Biochemist: The target is the bacterial transcription elongation factor GreA: MADEVMLSREGYDKLAKELEMLKMVERPRIADNIREAKSHGDLRENAMYHEAKLNQQRLEGRIADLEKTLQFAKVIDPSQMSGAHLGSRVKLADLEWGGELTIDLVGAFEADPLEDRISITSPMGAALLEKNVGDEIEVEAPAGTQRYRILAID

The starting minibinder is: SAIKEIVEILEEEMEKIDLPTKEKLEELKKIMYELAKENGLSDDEVAELEKRFMTAFKRFRIRKMLASQ

This is the structural model for those sequences.
Amino acid sequence: MADEVMLSREGYDKLAKELEMLKMVERPRIADNIREAKSHGDLRENAMYHEAKLNQQRLEGRIADLEKTLQFAKVIDPSQMSGAHLGSRVKLADLEWGGELTIDLVGAFEADPLEDRISITSPMGAALLEKNVGDEIEVEAPAGTQRYRILAID
Amino acid sequence: SAIKEIVEILEEEMEKIDLPTKEKLEELKKIMYELAKENGLSDDEVAELEKRFMTAFKRFRIRKMLASQ
Repeated sequence: MADEVMLSREGYDKLAKELEMLKMVERPRIADNIREAKSHGDLRENAMYHEAKLNQQRLEGRIADLEKTLQFAKVIDPSQMSGAHLGSRVKLADLEWGGELTIDLVGAFEADPLEDRISITSPMGAALLEKNVGDEIEVEAPAGTQRYRILAID
Repeated sequence: SAIKEIVEILEEEMEKIDLPTKEKLEELKKIMYELAKENGLSDDEVAELEKRFMTAFKRFRIRKMLASQ
């Protein structure tokens, strides 16, 4: 599977705005700082030059990280989804064993089964997407098929 | 306490289980009642033990299910 990064619309826009700011504002500013530092002569002993170069390295690293993240991003738009979606808290009735469980639907990087945070890319998460209260899902697990009914979605 | 020690023993036995089936649950329940009897638990203490055990087993089962995700 490609390394897709799942983002909300707001998350994507925030990162894209940061990337634009870094490219259009910070990159030129740091380039100017380097030019100014070079005008002082002895670059080996110039703390201003060394600081500016370190800032450039950090900047270019952040830009590369953001470009990669946005290149592989897939935007999940709540308005395009009915029922359970990224960010939903879903209450389920366990049809095999009785009782209830509550899980949070999150992106793959936020998944933590010990905290009941389930990735929307997992079999259970995917089965819940766009389902509504009253719907039933089946999830394949090593112990066999598990059946759940959606009791509530927040 | 005896309840805490019994729960710890049952949790150790749970970790040996690959598939948390109903058969495995009944096997663990049998052990639970045997340990309760050996430790002289009152009816109220057995009820509390049952509650803690079922909570632990359901959590274990959910953890196994979710880990397979």

Structural biologist: All the structures and binding outcomes here are computational predictions, and none has been measured.

Biochemist: What does L66A+Q69Y do at the binder's C-terminal end?

Structural biologist: It is predicted to be harmful. Binder Leu66 lies against target Ile118, while Gln69 rests on target Pro123 and Met124 and hydrogen-bonds to the latter's backbone. Alanine removes nonpolar surface and tyrosine adds bulk, so either could be responsible. The candidate has no reliable pose, and the starting design remains the running best.

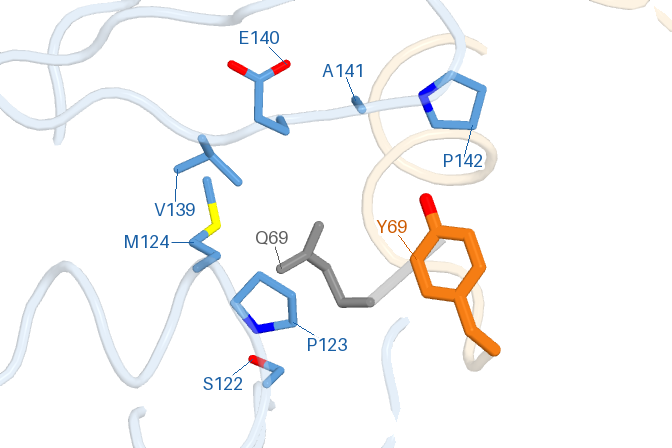
Q69Y, laid onto the earlier pose near target Pro123 and Met124, with the old side chain gray, the new one orange and target residues blue. The close-ups each come from a single predicted structure, whose polar contacts are dashed; the text follows the consensus of the predictions, so the two can differ.

Biochemist: And K22M+I62Y+R63M, spanning helices 2 and 3?

Structural biologist: That is predicted to be harmless, without improving on the running best. Binder residue 22 keeps target Trp97 but loses its hydrogen bond to the Glu96 backbone. Tyr62 meets target Leu101 as isoleucine does, and Met63 adds target Pro113 to Leu114. Extra nonpolar contact may offset the lost bond.

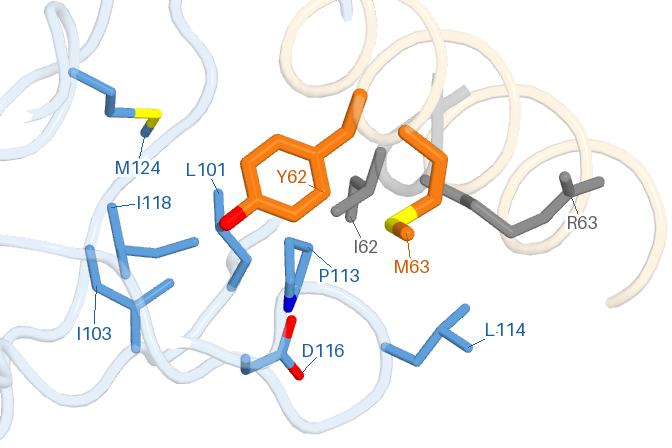
I62Y and R63M beside target Leu101, Pro113 and Leu114.

Biochemist: What about F57I+K58H, neighbors on helix 3?

Structural biologist: The pair is predicted to be helpful and becomes the running best. Binder residue 57 stays on target Trp97. Whereas Lys58 only grazes target Gly98 and Gly99, histidine settles against Asp94, Gly99 and Leu101 and hydrogen-bonds to the Gly98 backbone. Binder Glu26 and Met54 also reach Trp97, and Arg59 reaches target Asp116, though Leu66 leaves target Ile118. Better seating against the target's strands may explain the gain, but neither substitution is isolated.

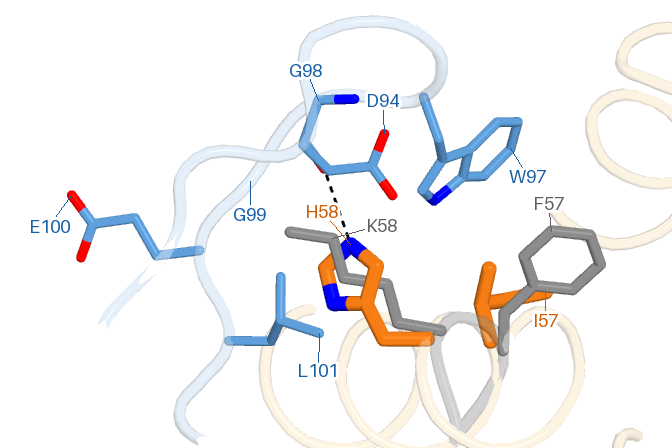
K58H and F57I near target Asp94, Trp97 and Leu101, with the old binder laid onto the new pose.

Biochemist: How does E26Q+R61L fare, removing two charges?

Structural biologist: It is predicted to be harmless but no better, so it is left behind. Binder residue 26 touches target Trp97 either way. Arg61 forms a salt bridge with target Asp94, hydrogen-bonds to Gln146 and leans on Trp97, whereas leucine merely brushes Asp94 and Trp97. Those polar links seem dispensable, perhaps because water competes for them.

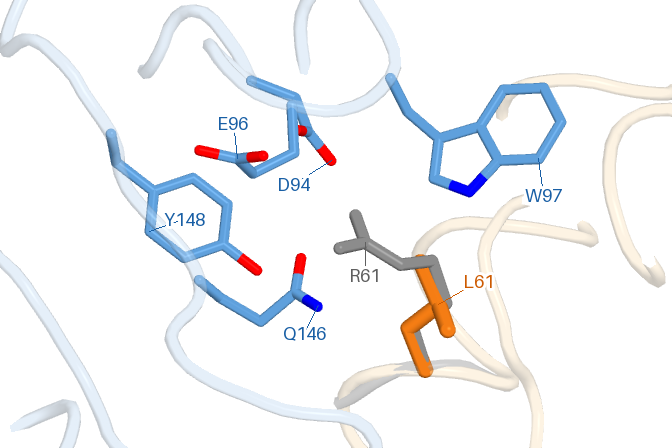
R61L facing target Asp94, Trp97 and Gln146.

Biochemist: What happens with M54L+H58Y+R59K, all on helix 3?

Structural biologist: The prediction is that it is very harmful, with no dependable pose. It alters binder Met54 on target Trp97, His58 against the target's strands, and Arg59 in its salt bridge with target Asp116. Tyrosine may be too bulky, or lysine a poor replacement for arginine, but the effects are entangled.

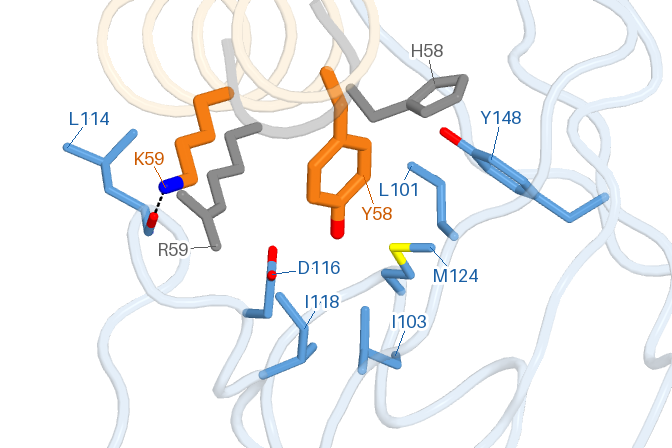
H58Y and R59K near target Leu101, Asp116 and Tyr148.

Biochemist: And E26R+I62G+R63K?

Structural biologist: This is also predicted to be severely harmful, and its placement is uncertain. Binder Glu26 touches target Trp97, Ile62 now rests on Met124, and Arg63 hardly reaches Leu114. Glycine removes a nonpolar side chain and tends to destabilize helices, making it a plausible but unproven cause.

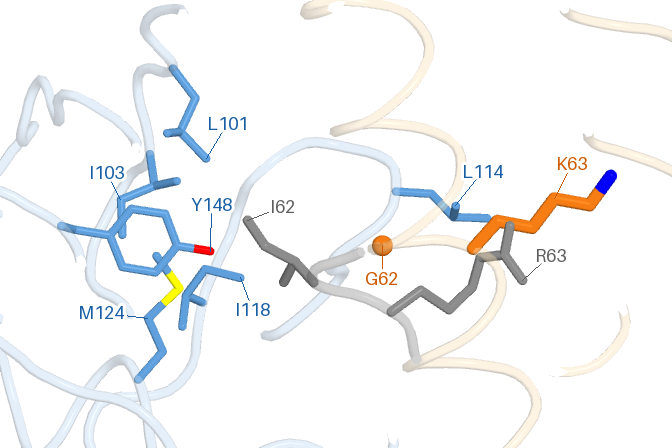
I62G and R63K near target Leu114, Ile118 and Met124.

Biochemist: What does R59M do alone?

Structural biologist: Even alone it is predicted to be very harmful, leaving no trustworthy pose. Methionine is long and flexible like binder Arg59, but cannot form its salt bridge with target Asp116. That suggests this charge pair helps anchor helix 3.

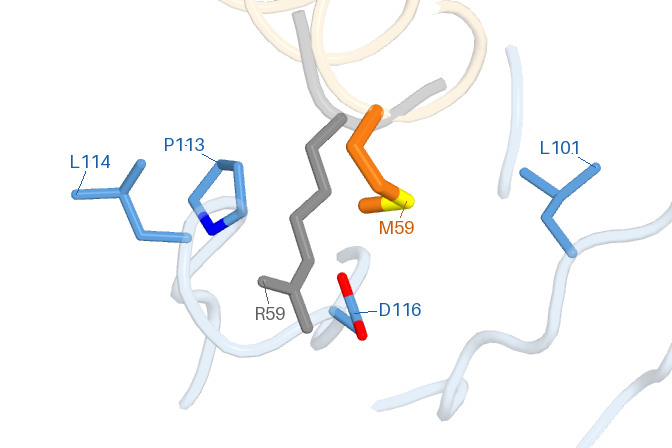
R59M beside target Leu114 and Asp116.

Biochemist: What about R59N+K64F?

Structural biologist: A strongly harmful effect is predicted, again without a settled pose. Short, neutral asparagine cannot reproduce binder Arg59's pairing with target Asp116. Binder Lys64 only skims target Pro142, so the missing arginine is the likelier explanation, though phenylalanine could contribute.

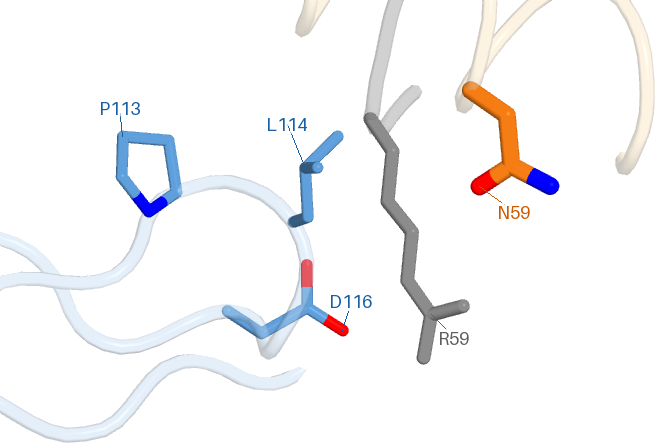
R59N near target Pro113, Leu114 and Asp116.

Biochemist: And R59K+L66Y?

Structural biologist: It is predicted to be harmful, though less so than the previous candidate, and the pose is unreliable. Lysine keeps the charge facing target Asp116 but lacks arginine's broad hydrogen-bonding group. Binder Leu66 sits on target Pro113, where tyrosine may fit poorly. Keeping the charge does not rescue this combination.

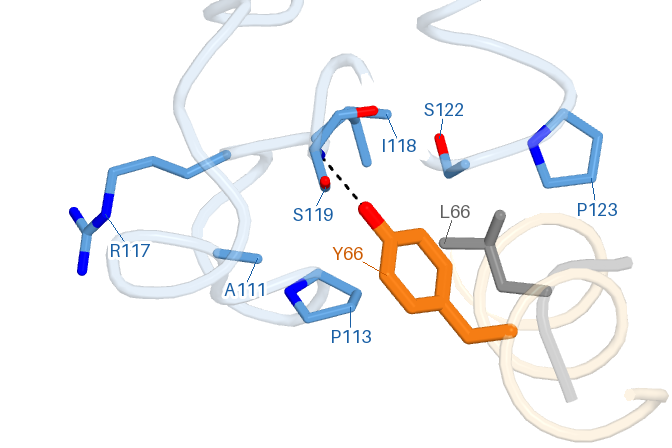
L66Y near target Pro113, Ile118 and Pro123.

Biochemist: What comes of I62W, in helix 3?

Structural biologist: Tryptophan there is predicted to be harmful. Binder Ile62 contacts target Met124 within a nonpolar patch, and the variant cannot be placed with confidence. The double ring may be too large, although tyrosine's tolerance in an earlier candidate argues against excluding all aromatics.

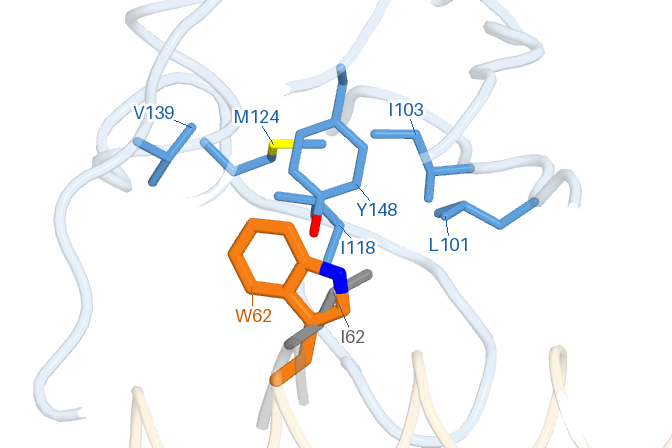
I62W among target Leu101, Ile118 and Met124.

Biochemist: And R61Y, one residue earlier?

Structural biologist: That is predicted to be highly harmful, with no credible pose. Tyrosine replaces the binder arginine that engages target Asp94, Trp97 and Gln146. Since leucine gives up the polar links without penalty, the rigid ring's shape is a likelier problem than the lost charge.

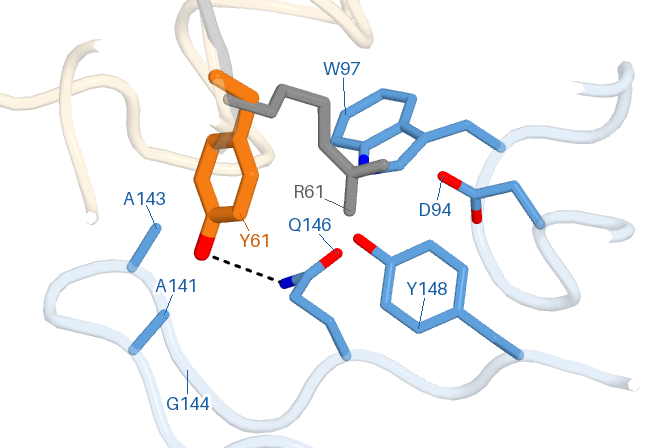
R61Y near target Asp94, Trp97 and Gln146.

Biochemist: What about F53M, further back along that helix?

Structural biologist: It is predicted to be harmless and brings no gain. Binder Phe53 only grazes target Trp97, and methionine makes no lasting contact, so the position appears peripheral.

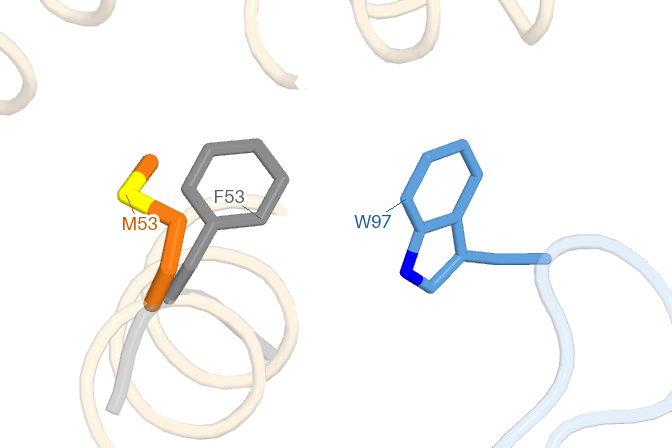
F53M near target Trp97.

Biochemist: How about P20Y+F53Y, which includes a loop residue?

Structural biologist: The predicted effect is neutral, so the running best stands. Binder Pro20 brushes target Ala143, and tyrosine adds only a light touch on Trp97, while Tyr53 has no stable contact. Binder residues 26, 54 and 57 lose Trp97 as Phe60 gains target Leu114 and Arg63 gains Pro113 and Leu114. The shifts seem to cancel.

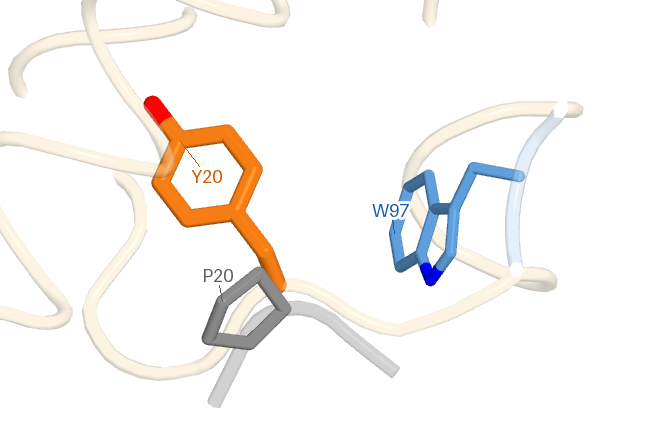
P20Y near target Trp97.

Biochemist: What does L25R do in helix 2?

Structural biologist: It is predicted to be harmful, and the pose becomes doubtful. Binder Leu25 presses on target Trp97. Arginine can stack on tryptophan, but here its charge may disturb a nonpolar contact or the packing between binder helices.

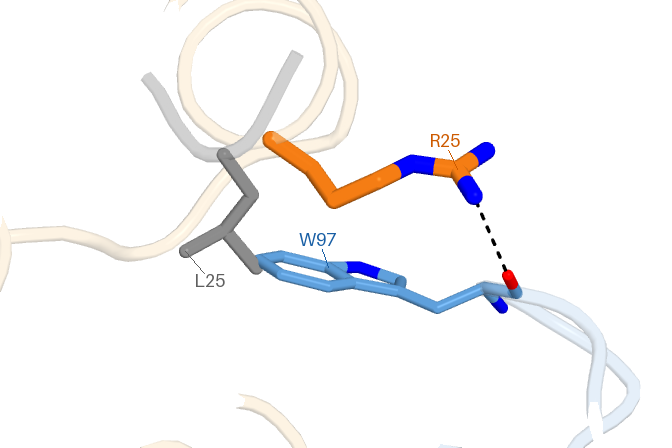
L25R beside target Trp97.

Biochemist: And P20L+I62Y?

Structural biologist: Together they are predicted to be harmful, with no secure placement. Binder Pro20 scarcely meets target Ala143 and Ile62 lies on Met124. Tyrosine is tolerated at each position in other candidates, so the contacts give no clear explanation. Leucine or the different sequence context could matter.

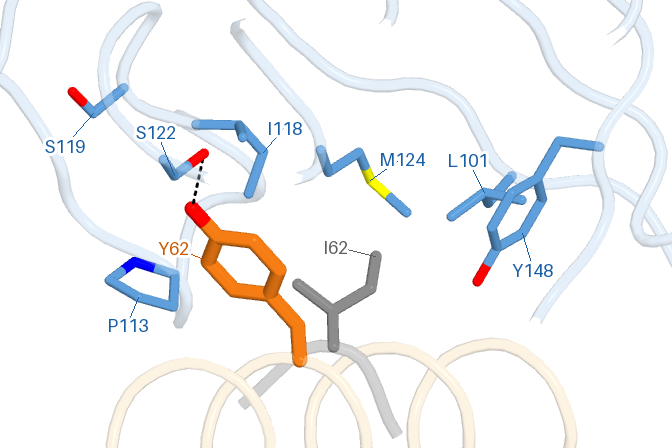
I62Y near target Leu101, Met124 and Tyr148.

Biochemist: What happens with H58M?

Structural biologist: It is predicted to be very helpful and becomes the running best. Binder residue 58 gives up its hydrogen bond to the target Gly98 backbone, keeps Asp94, Gly99 and Leu101, and gains Leu92, Glu100 and Tyr148. A flexible, nonpolar chain probably fills this site better than a polar ring. Binder Thr55 gains a hydrogen bond to the target Glu100 backbone, Arg59 reaches Leu101, and Arg61 gains a salt bridge with Glu96. Arg61 loses its earlier hydrogen bond to target Gln146, and Met65 leaves target Tyr148.

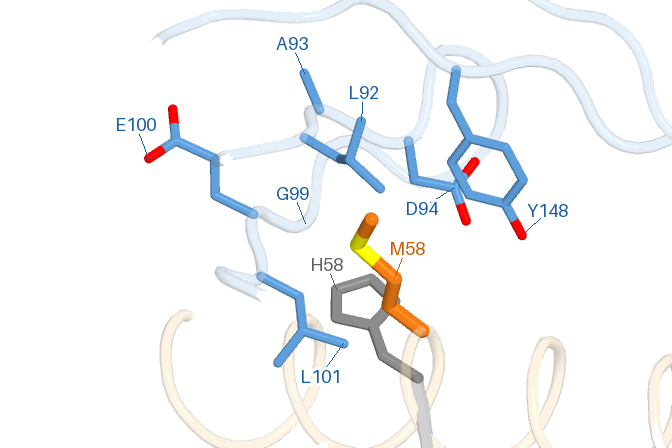
H58M among target Leu92, Leu101 and Tyr148.

Biochemist: What about L19A+Q69P, both in binder loops?

Structural biologist: That pair is predicted to be harmful and is not kept. Binder Leu19 touches target Pro142 and Ala143, and Gln69 touches Pro123, but neither replacement holds a contact. Binder Leu66 regains target Ile118, while Met58 loses Gly99 and Ile62 loses Tyr148. The shorter side chains probably leave this edge of the interface less supported.

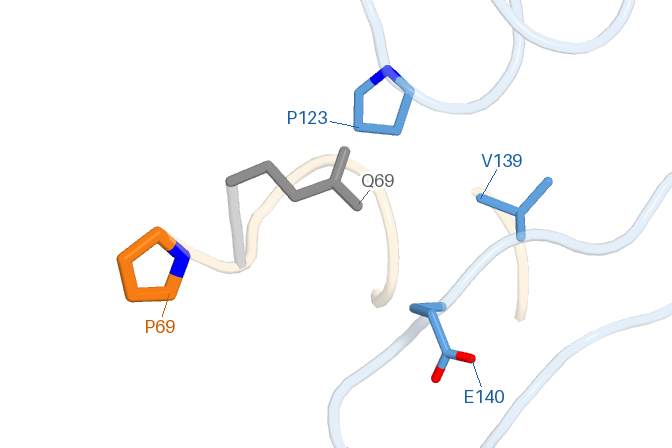
Q69P near target Pro123, Val139 and Glu140.

Biochemist: And T55S+I57F+R61L, along helix 3?

Structural biologist: This combination is predicted to be helpful and is carried forward. Binder Ser55 preserves the hydrogen bond to the target Glu100 backbone, while Phe57 and Leu61 both lie on Trp97. Residue 61 loses its salt bridges with target Asp94 and Glu96 and its contact with Gln146. Binder Lys22 regains Trp97 and the Glu96 backbone, Met54 moves from Trp97 to target Gly98, Glu26 leaves Trp97, and Pro20 leaves target Ala143. A more nonpolar setting may suit the tryptophan, but no single substitution can be credited.

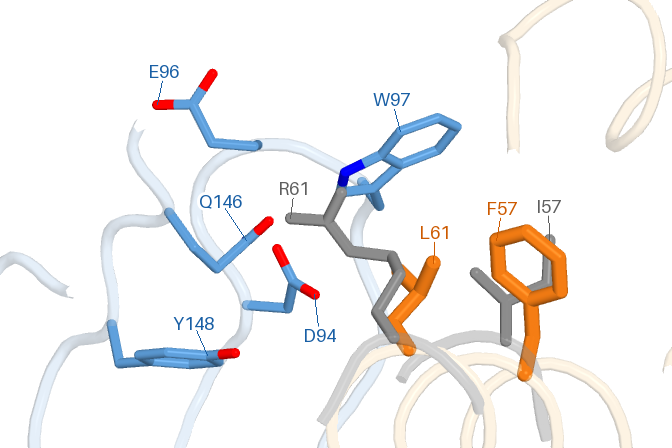
R61L and I57F near target Asp94, Glu96 and Trp97.

Biochemist: What does K4E+D18E+A56S do?

Structural biologist: It is predicted to be harmless, and the running best is unchanged. These binder positions, in helix 1, a loop and helix 3, make no persistent target contact before or after, which probably explains the lack of effect.

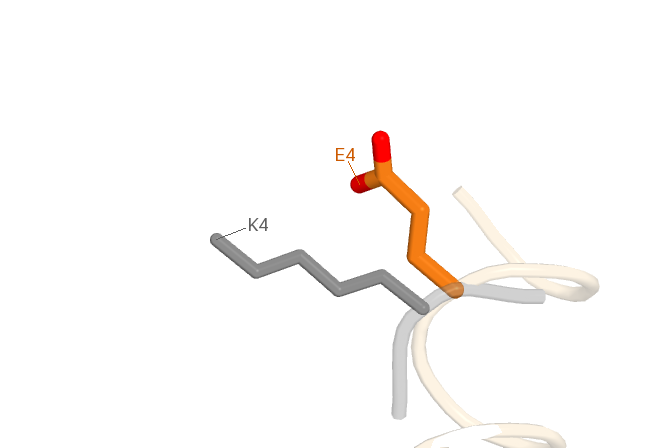
K4E, with no target residue close enough to be drawn.

Biochemist: Which design is best overall?

Structural biologist: The one from the T55S+I57F+R61L candidate. With Phe57 restored, it differs from the start by T55S+K58M+R61L. It is predicted to bind far better than the start, and its interface is modelled with confidence.

Its sequence is: SAIKEIVEILEEEMEKIDLPTKEKLEELKKIMYELAKENGLSDDEVAELEKRFMSAFMRFLIRKMLASQ

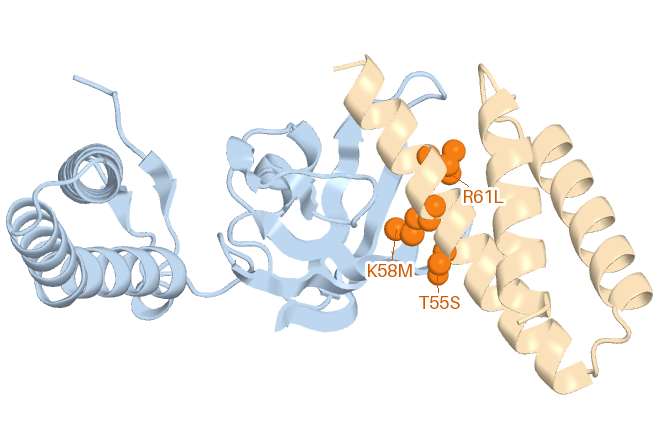
The final complex, with the target pale blue, the binder pale orange and side chains that differ from the start as orange spheres.

Biochemist: So what does this target want from a binder?

Structural biologist: The predictions favor a helix with a mostly nonpolar face and a few polar anchors. The clearest preferences are methionine at binder position 58, against target Leu92, Leu101 and Tyr148, and arginine at 59, paired with target Asp116. Target Trp97 is well served by binder Phe57, Leu61 and the long chain of Lys22. Binder Lys22 and a small hydroxyl residue at 55 also hydrogen-bond to the target backbone at Glu96 and Glu100.

Further along, medium-sized nonpolar side chains appear suitable: binder Ile62 on target Met124, Met65 on Met124, Val139 and Ala141, and Leu66 on Pro113. Binder Gln69 closes the interface at target Pro123 and the Glu140 backbone.

The predictions argue against replacing binder Arg59, or placing arginine at 25, tyrosine at 61 or tryptophan at 62. Shortening residues 19, 62, 66 or 69 also looks risky, though that evidence comes only from combined substitutions. Salt bridges are best judged individually: the one to target Asp116 appears important, while those to Asp94 and Glu96 appear expendable.